The starting design is a nanobody set against the XisI protein from Herpetosiphon, with its CDR2 lying across a patch of strand and helix.

Target sequence: MAMPCPDTLGACTMQTVFDREQQQYMVVVAGWHGQHRIHQCLVHIAYHDERVWIHCDHTIHGIPERLIAAGIPASRILQVFPLASLRIP

Starting nanobody: DVQLQASGGGSVQAGGSLRLSCVASQNIFTDYDIGWYRQVPGSQRERVALIVLEFKFPAGSVEGRFTISRDNAKNSIYLQMNNLKPEDSAVYYCRAYDGGDYWGQGTQVTVSS

The two are predicted to dock like this:
Amino acid sequence: MAMPCPDTLGACTMQTVFDREQQQYMVVVAGWHGQHRIHQCLVHIAYHDERVWIHCDHTIHGIPERLIAAGIPASRILQVFPLASLRIP
Amino acid sequence: DVQLQASGGGSVQAGGSLRLSCVASQNIFTDYDIGWYRQVPGSQRERVALIVLEFKFPAGSVEGRFTISRDNAKNSIYLQMNNLKPEDSAVYYCRAYDGGDYWGQGTQVTVSS
Repeated sequence: MAMPCPDTLGACTMQTVFDREQQQYMVVVAGWHGQHRIHQCLVHIAYHDERVWIHCDHTIHGIPERLIAAGIPASRILQVFPLASLRIP
Repeated sequence: DVQLQASGGGSVQAGGSLRLSCVASQNIFTDYDIGWYRQVPGSQRERVALIVLEFKFPAGSVEGRFTISRDNAKNSIYLQMNNLKPEDSAVYYCRAYDGGDYWGQGTQVTVSS
């Protein structure tokens, strides 16, 4: 799962992290755009309580559609809207 | 185009074990969701176990008894089936999915009481 860096160089990297014990999957873009630090979650999902919890999904096609196509019932897929949505745009 | 070849089926007594294998013609782990499904004649195929984004999703009826795994170096998907029951008898199919569906030819599992 890839999201391109801005036009600035290859100054960013994309890291995939999977914790099998805590059932956490993350993709993070980290790097620099000029003097500005880039550190952004592209994907963060967790699996617990027989449900997929989507905390962050900036993929082009969307994680929910991918899971449904694989056979996961839609009722077991939850998009989490955390308090972070209170941030000022 | 991905070609999948399933094997490892057979006849076993209830309580026994089998290990199914599925070999892909190319690397299927970077861009593919993978899984095992089963079908009894006259029914729709049902999910047995999947790997999507590193997560394993066993069906409730097989949780604790069946384990899906993969070996990226061998382009292979496995299903370890323990404590088999007669209701597990079916044709088992491996699948790879990247927006298109690629299915193995199936392997028969028969569990006798």

Each chain is numbered sequentially, without an antibody numbering scheme. All structures and binding effects here are computed, not measured.

In CDR2, the binder's Leu50, Val52, Leu53, Glu54, Phe55 and Phe57 cover a largely hydrophobic surface. In CDR1, its Asp33 forms a salt bridge with target Arg66. Framework Tyr37 and CDR3 Arg95 hydrogen-bond to the backbone of target Ala70 and Ala69, respectively. This design is the initial running best, and each replacement below is made in the binder.

The first variant, E54R, is predicted to diminish binding. Glu54 rests against target Phe18 and Tyr25, whereas the arginine variant has no reliable pose, leaving its contacts unknown. The longer side chain or reversed charge may suit this spot poorly.

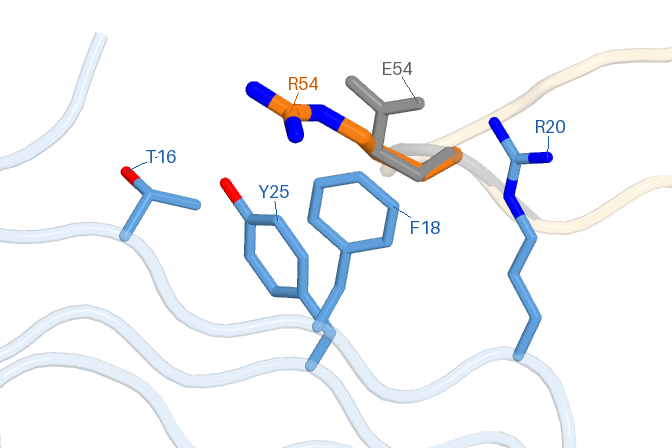
E54R with target Phe18, Arg20 and Tyr25, showing the old side chain in gray, the new one in orange and target residues in blue. Dashes in these pictures mark polar contacts in a single prediction; the text goes by what most predictions agree on, which may be fewer bonds.

For D33S, the predicted effect is negative. Asp33 pairs with target Arg66, and serine has no charge to offer in its place. The variant cannot be placed with confidence, so the lost salt bridge is a likely but unconfirmed cause.

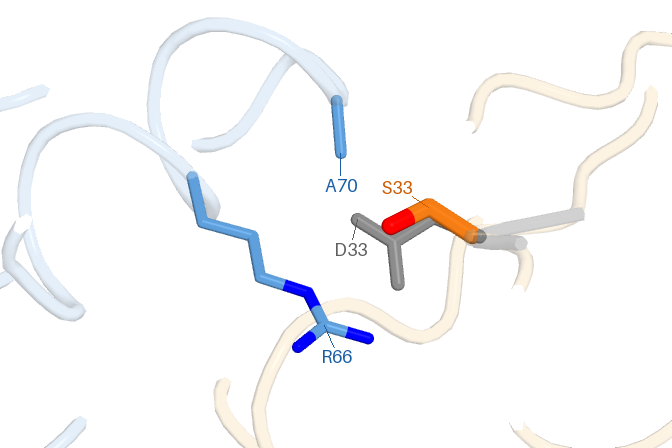
D33S overlaid on the earlier pose, with target Arg66 and Ala70.

F55Y is predicted to destabilize the complex. Phe55 nestles among target Phe18, Gln23, Gln24, Tyr25, Ile45, Ala46 and Tyr47. Tyrosine's placement is uncertain, but its added hydroxyl may lack room or a hydrogen-bond partner in this pocket.

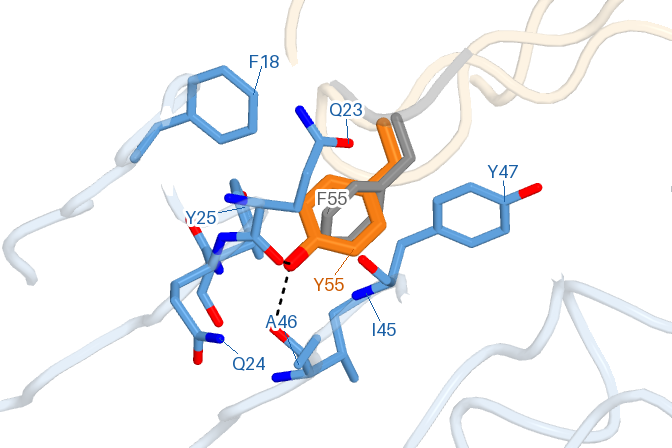
F55Y with target Phe18, Gln23, Tyr25, Ile45 and Tyr47.

D33E is predicted to diminish binding sharply, and no dependable pose emerges. Glutamate keeps the charge that faces target Arg66 but extends it by a methylene. This suggests that the salt bridge depends on reach and geometry as well as charge.

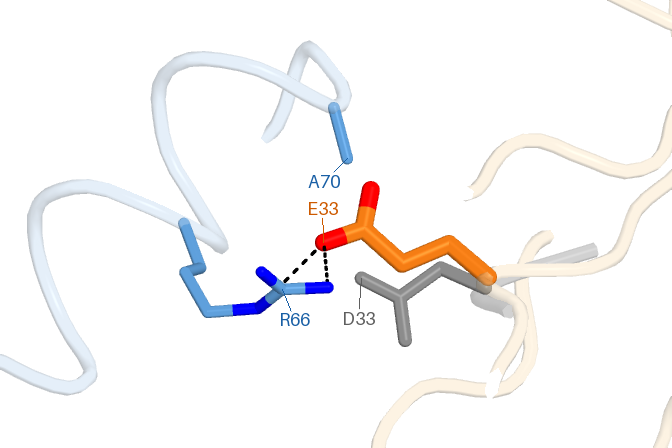
D33E with target Arg66 and Ala70.

With V52Q, the predicted effect is negative. The binder's Val52 touches Leu67 on the target helix. The variant's pose is unresolved, though a longer, polar amide is plausibly a poor partner for leucine.

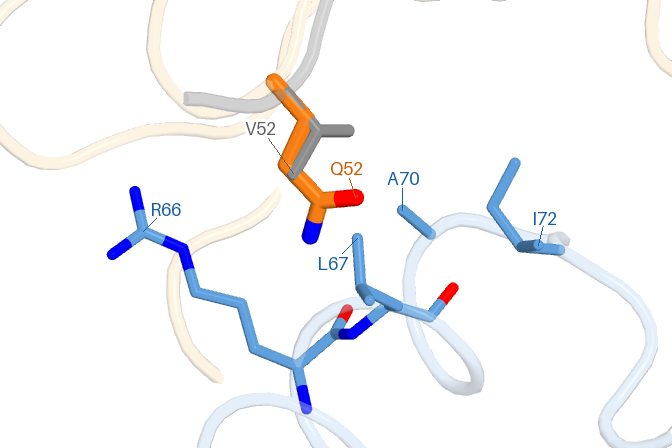
V52Q overlaid on the earlier pose, with target Arg66, Leu67, Ala70 and Ile72.

F55M leaves predicted binding about the same. Methionine keeps the pocket contacts of Phe55 except target Gln24. Elsewhere, binder Phe57 reaches target Leu67, and the backbone of binder Pro58 hydrogen-bonds to target Tyr47. A flexible nonpolar chain can apparently stand in for the ring, but without a gain, the running best keeps Phe55.

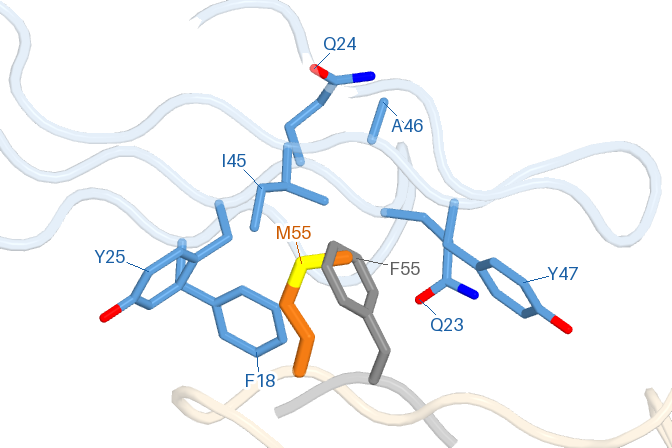
F55M with target Phe18, Gln23, Tyr25, Ile45 and Tyr47.

Together, V52Y, L53W and F55E are predicted to destabilize the complex severely, leaving no trustworthy pose. The original residues meet target Leu67, the Tyr25–Ile63–Arg66 patch and the Phe18 pocket, respectively. Added bulk and a charge in that pocket could both hurt, but their effects cannot be separated.

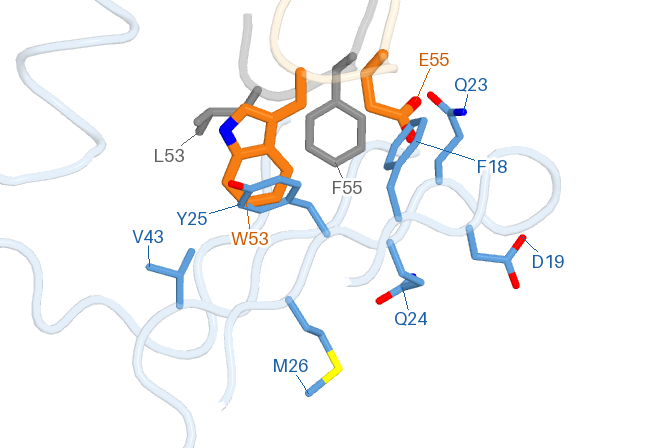
F55E and L53W overlaid on the earlier pose, with target Phe18, Gln23, Gln24 and Tyr25.

The predicted effect of F57Y is strongly negative. Phe57 lies against the target's Tyr47, Val52 and Ile72. Where tyrosine would settle is unclear, but its hydroxyl adds length and polarity that this nonpolar patch may not accept.

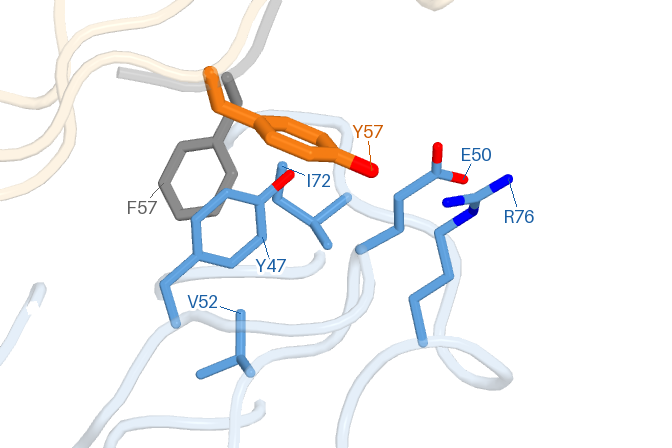
F57Y overlaid on the earlier pose, with target Tyr47, Glu50, Val52 and Ile72.

F57N is predicted to diminish binding greatly, again without a reliable pose. Asparagine puts a small amide where the ring meets the target's Tyr47, Val52 and Ile72. Since both smaller and larger polar side chains fare badly, polarity may be the shared problem.

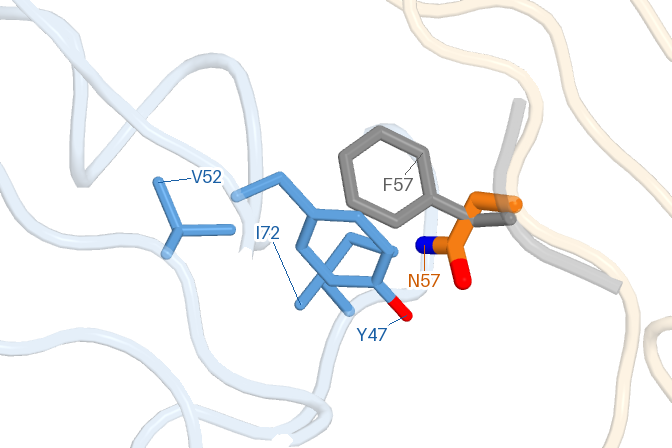
F57N overlaid on the earlier pose, with target Tyr47, Val52 and Ile72.

For D33I, the predicted effect is large and negative. The variant's contacts are uncertain, but branched, nonpolar isoleucine cannot form aspartate's salt bridge with target Arg66. Of the side chains tried here, aspartate seems to combine charge and size best.

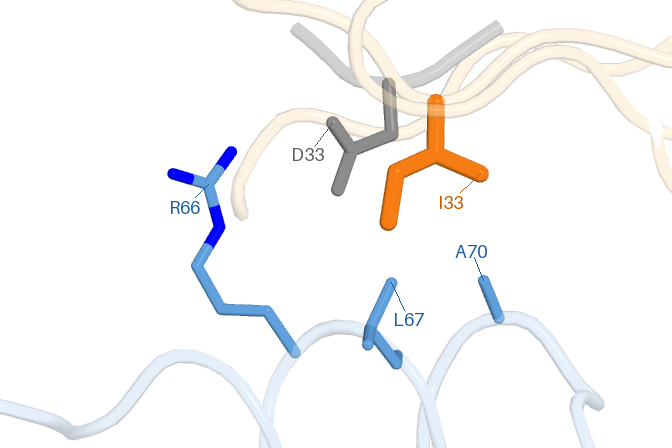
D33I with target Arg66, Leu67 and Ala70.

V52W is predicted to destabilize the complex. Tryptophan brings a broad ring system to the spot where valine meets target Leu67, and no convincing pose results. Taken with glutamine, this suggests limited room beside the helix.

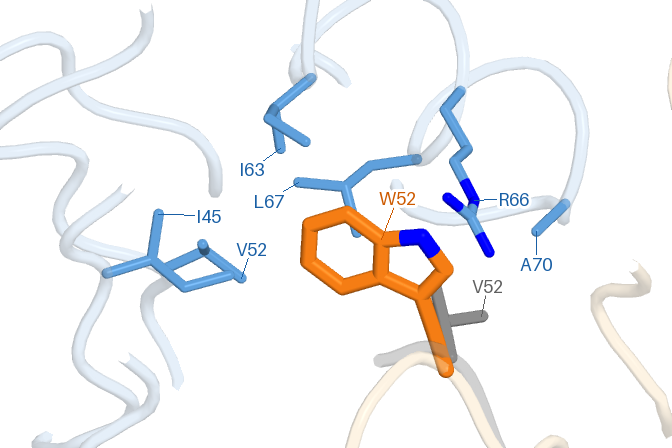
V52W overlaid on the earlier pose, with target Ile63, Arg66, Leu67 and Ala70.

The combination of D33S, E54M and F57W is predicted to diminish binding substantially, and its pose is indeterminate. It removes the salt bridge to target Arg66 and alters the side chains facing target Phe18 and Tyr47. D33S is unfavorable alone, but the contributions of the other two are unknown.

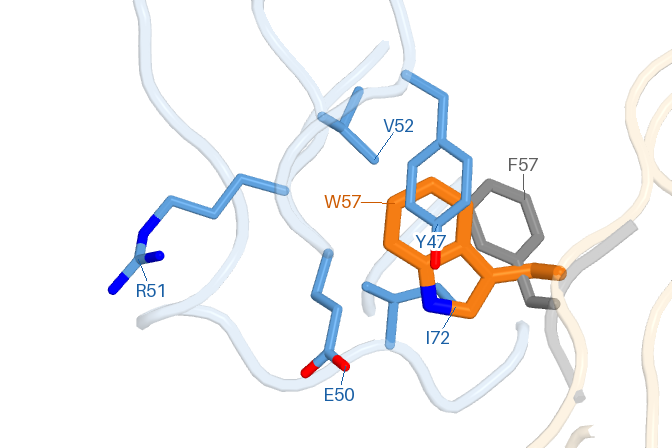
F57W overlaid on the earlier pose, with target Tyr47, Glu50, Val52 and Ile72.

F57I is predicted to boost binding. Isoleucine keeps the ring's contacts with target Tyr47 and Ile72 but loses the target's Val52, while the binder's own Val52 gains target Ala70. A compact side chain that stays nonpolar may let the loop settle better against the helix. This variant becomes the running best.

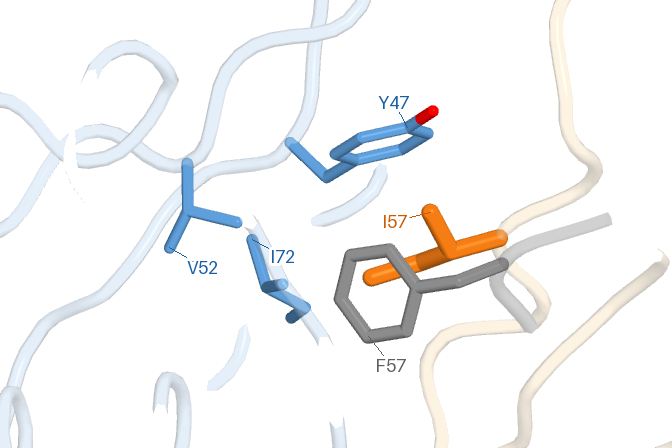
F57I with target Tyr47, Val52 and Ile72.

When D33N, V52L and L53I are added, the predicted effect is strongly negative. In the running best, Asp33 meets target Arg66 and Ala70, binder Val52 meets target Leu67 and Ala70, and Leu53 meets target Tyr25 and Arg66. The variant has no dependable pose. These conservative-looking replacements remove a charge and reshape neighboring side chains, and none can be singled out.

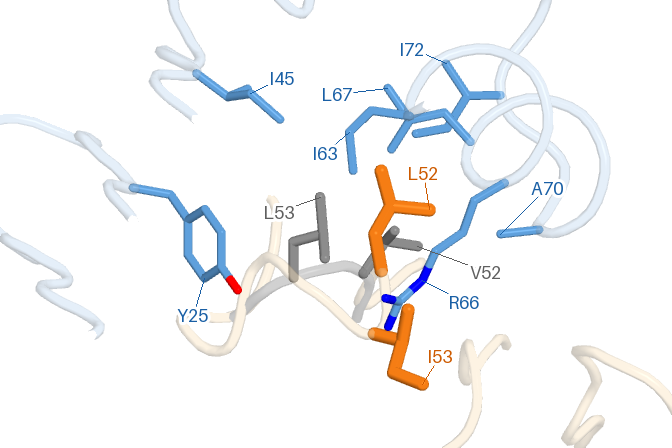
L53I and V52L overlaid on the earlier pose, with target Tyr25, Ile63, Arg66 and Leu67.

L53F is predicted to stabilize the complex. Where leucine touches target Tyr25 and Arg66, phenylalanine also reaches Ile45, Ile63 and Leu67, probably filling the space between strands and helix more fully. The gain comes even though binder Asp33 and Val52 lose target Ala70, and binder Ile57 loses target Ile72. L53F joins F57I in the running best.

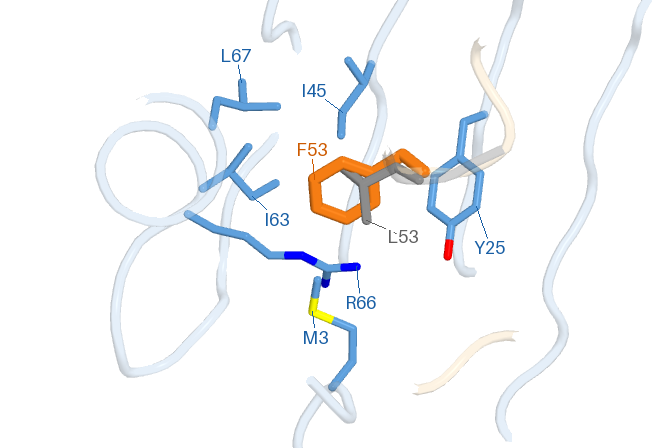
L53F with target Tyr25, Ile45, Ile63, Arg66 and Leu67.

For T30R, Y97V and D98R together, the predicted effect is positive. In CDR1, neither Thr30 nor Arg30 touches the target consistently. In CDR3, Tyr97 lies on target Ala69, whereas Val97 lies on Ala70. Asp98 has no lasting contact, but Arg98 rests against target Arg66. Arginines can stack, yet their like charges repel, so the contacts do not clearly explain the gain. All three replacements are kept, and none can be credited individually.

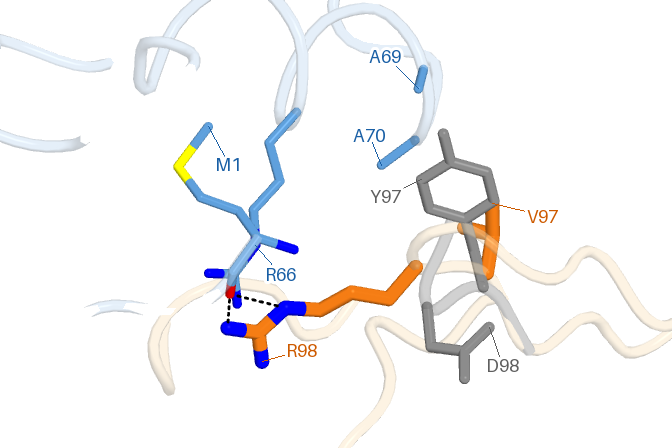
Y97V and D98R with target Arg66, Ala69 and Ala70.

This last variant is the overall best, carrying T30R, L53F, F57I, Y97V and D98R. It is predicted to bind far better than the starting design, although confidence in its interface is only moderate.

Final nanobody: DVQLQASGGGSVQAGGSLRLSCVASQNIFRDYDIGWYRQVPGSQRERVALIVFEFKIPAGSVEGRFTISRDNAKNSIYLQMNNLKPEDSAVYYCRAVRGGDYWGQGTQVTVSS

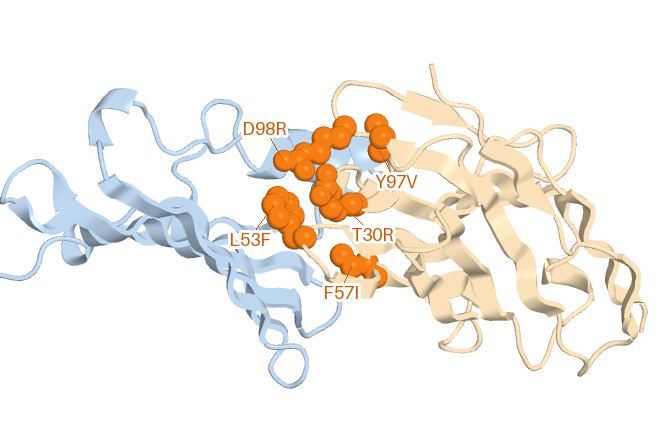
The final complex, with the target in pale blue, the binder in pale orange and side chains that differ from the start as orange spheres.

For this target, the predictions favor a closely fitted, nonpolar CDR2. Binder position 53 does best with phenylalanine, spanning target Tyr25, Ile45, Ile63, Arg66 and Leu67. Position 55 takes phenylalanine or methionine in the pocket lined by target Phe18, Tyr25 and Tyr47. Position 57 prefers isoleucine against target Tyr47, and position 52 a small valine against target Leu67. Around this core, the predictions favor aspartate at 33 for target Arg66, and glutamate over arginine at 54.

The final model also uses target backbone hydrogen bonds, from binder Arg95 to Ala69, Tyr37 to Ala70 and Arg47 to Gly71, while binder Leu50 covers target Ala70 and Ile72. These binder positions are untested, and Arg30, Val97 and Arg98 have support only as a set. The predictions argue against changing the charge or reach of Asp33, enlarging position 52, and placing polar groups at 55 or 57, even a single hydroxyl.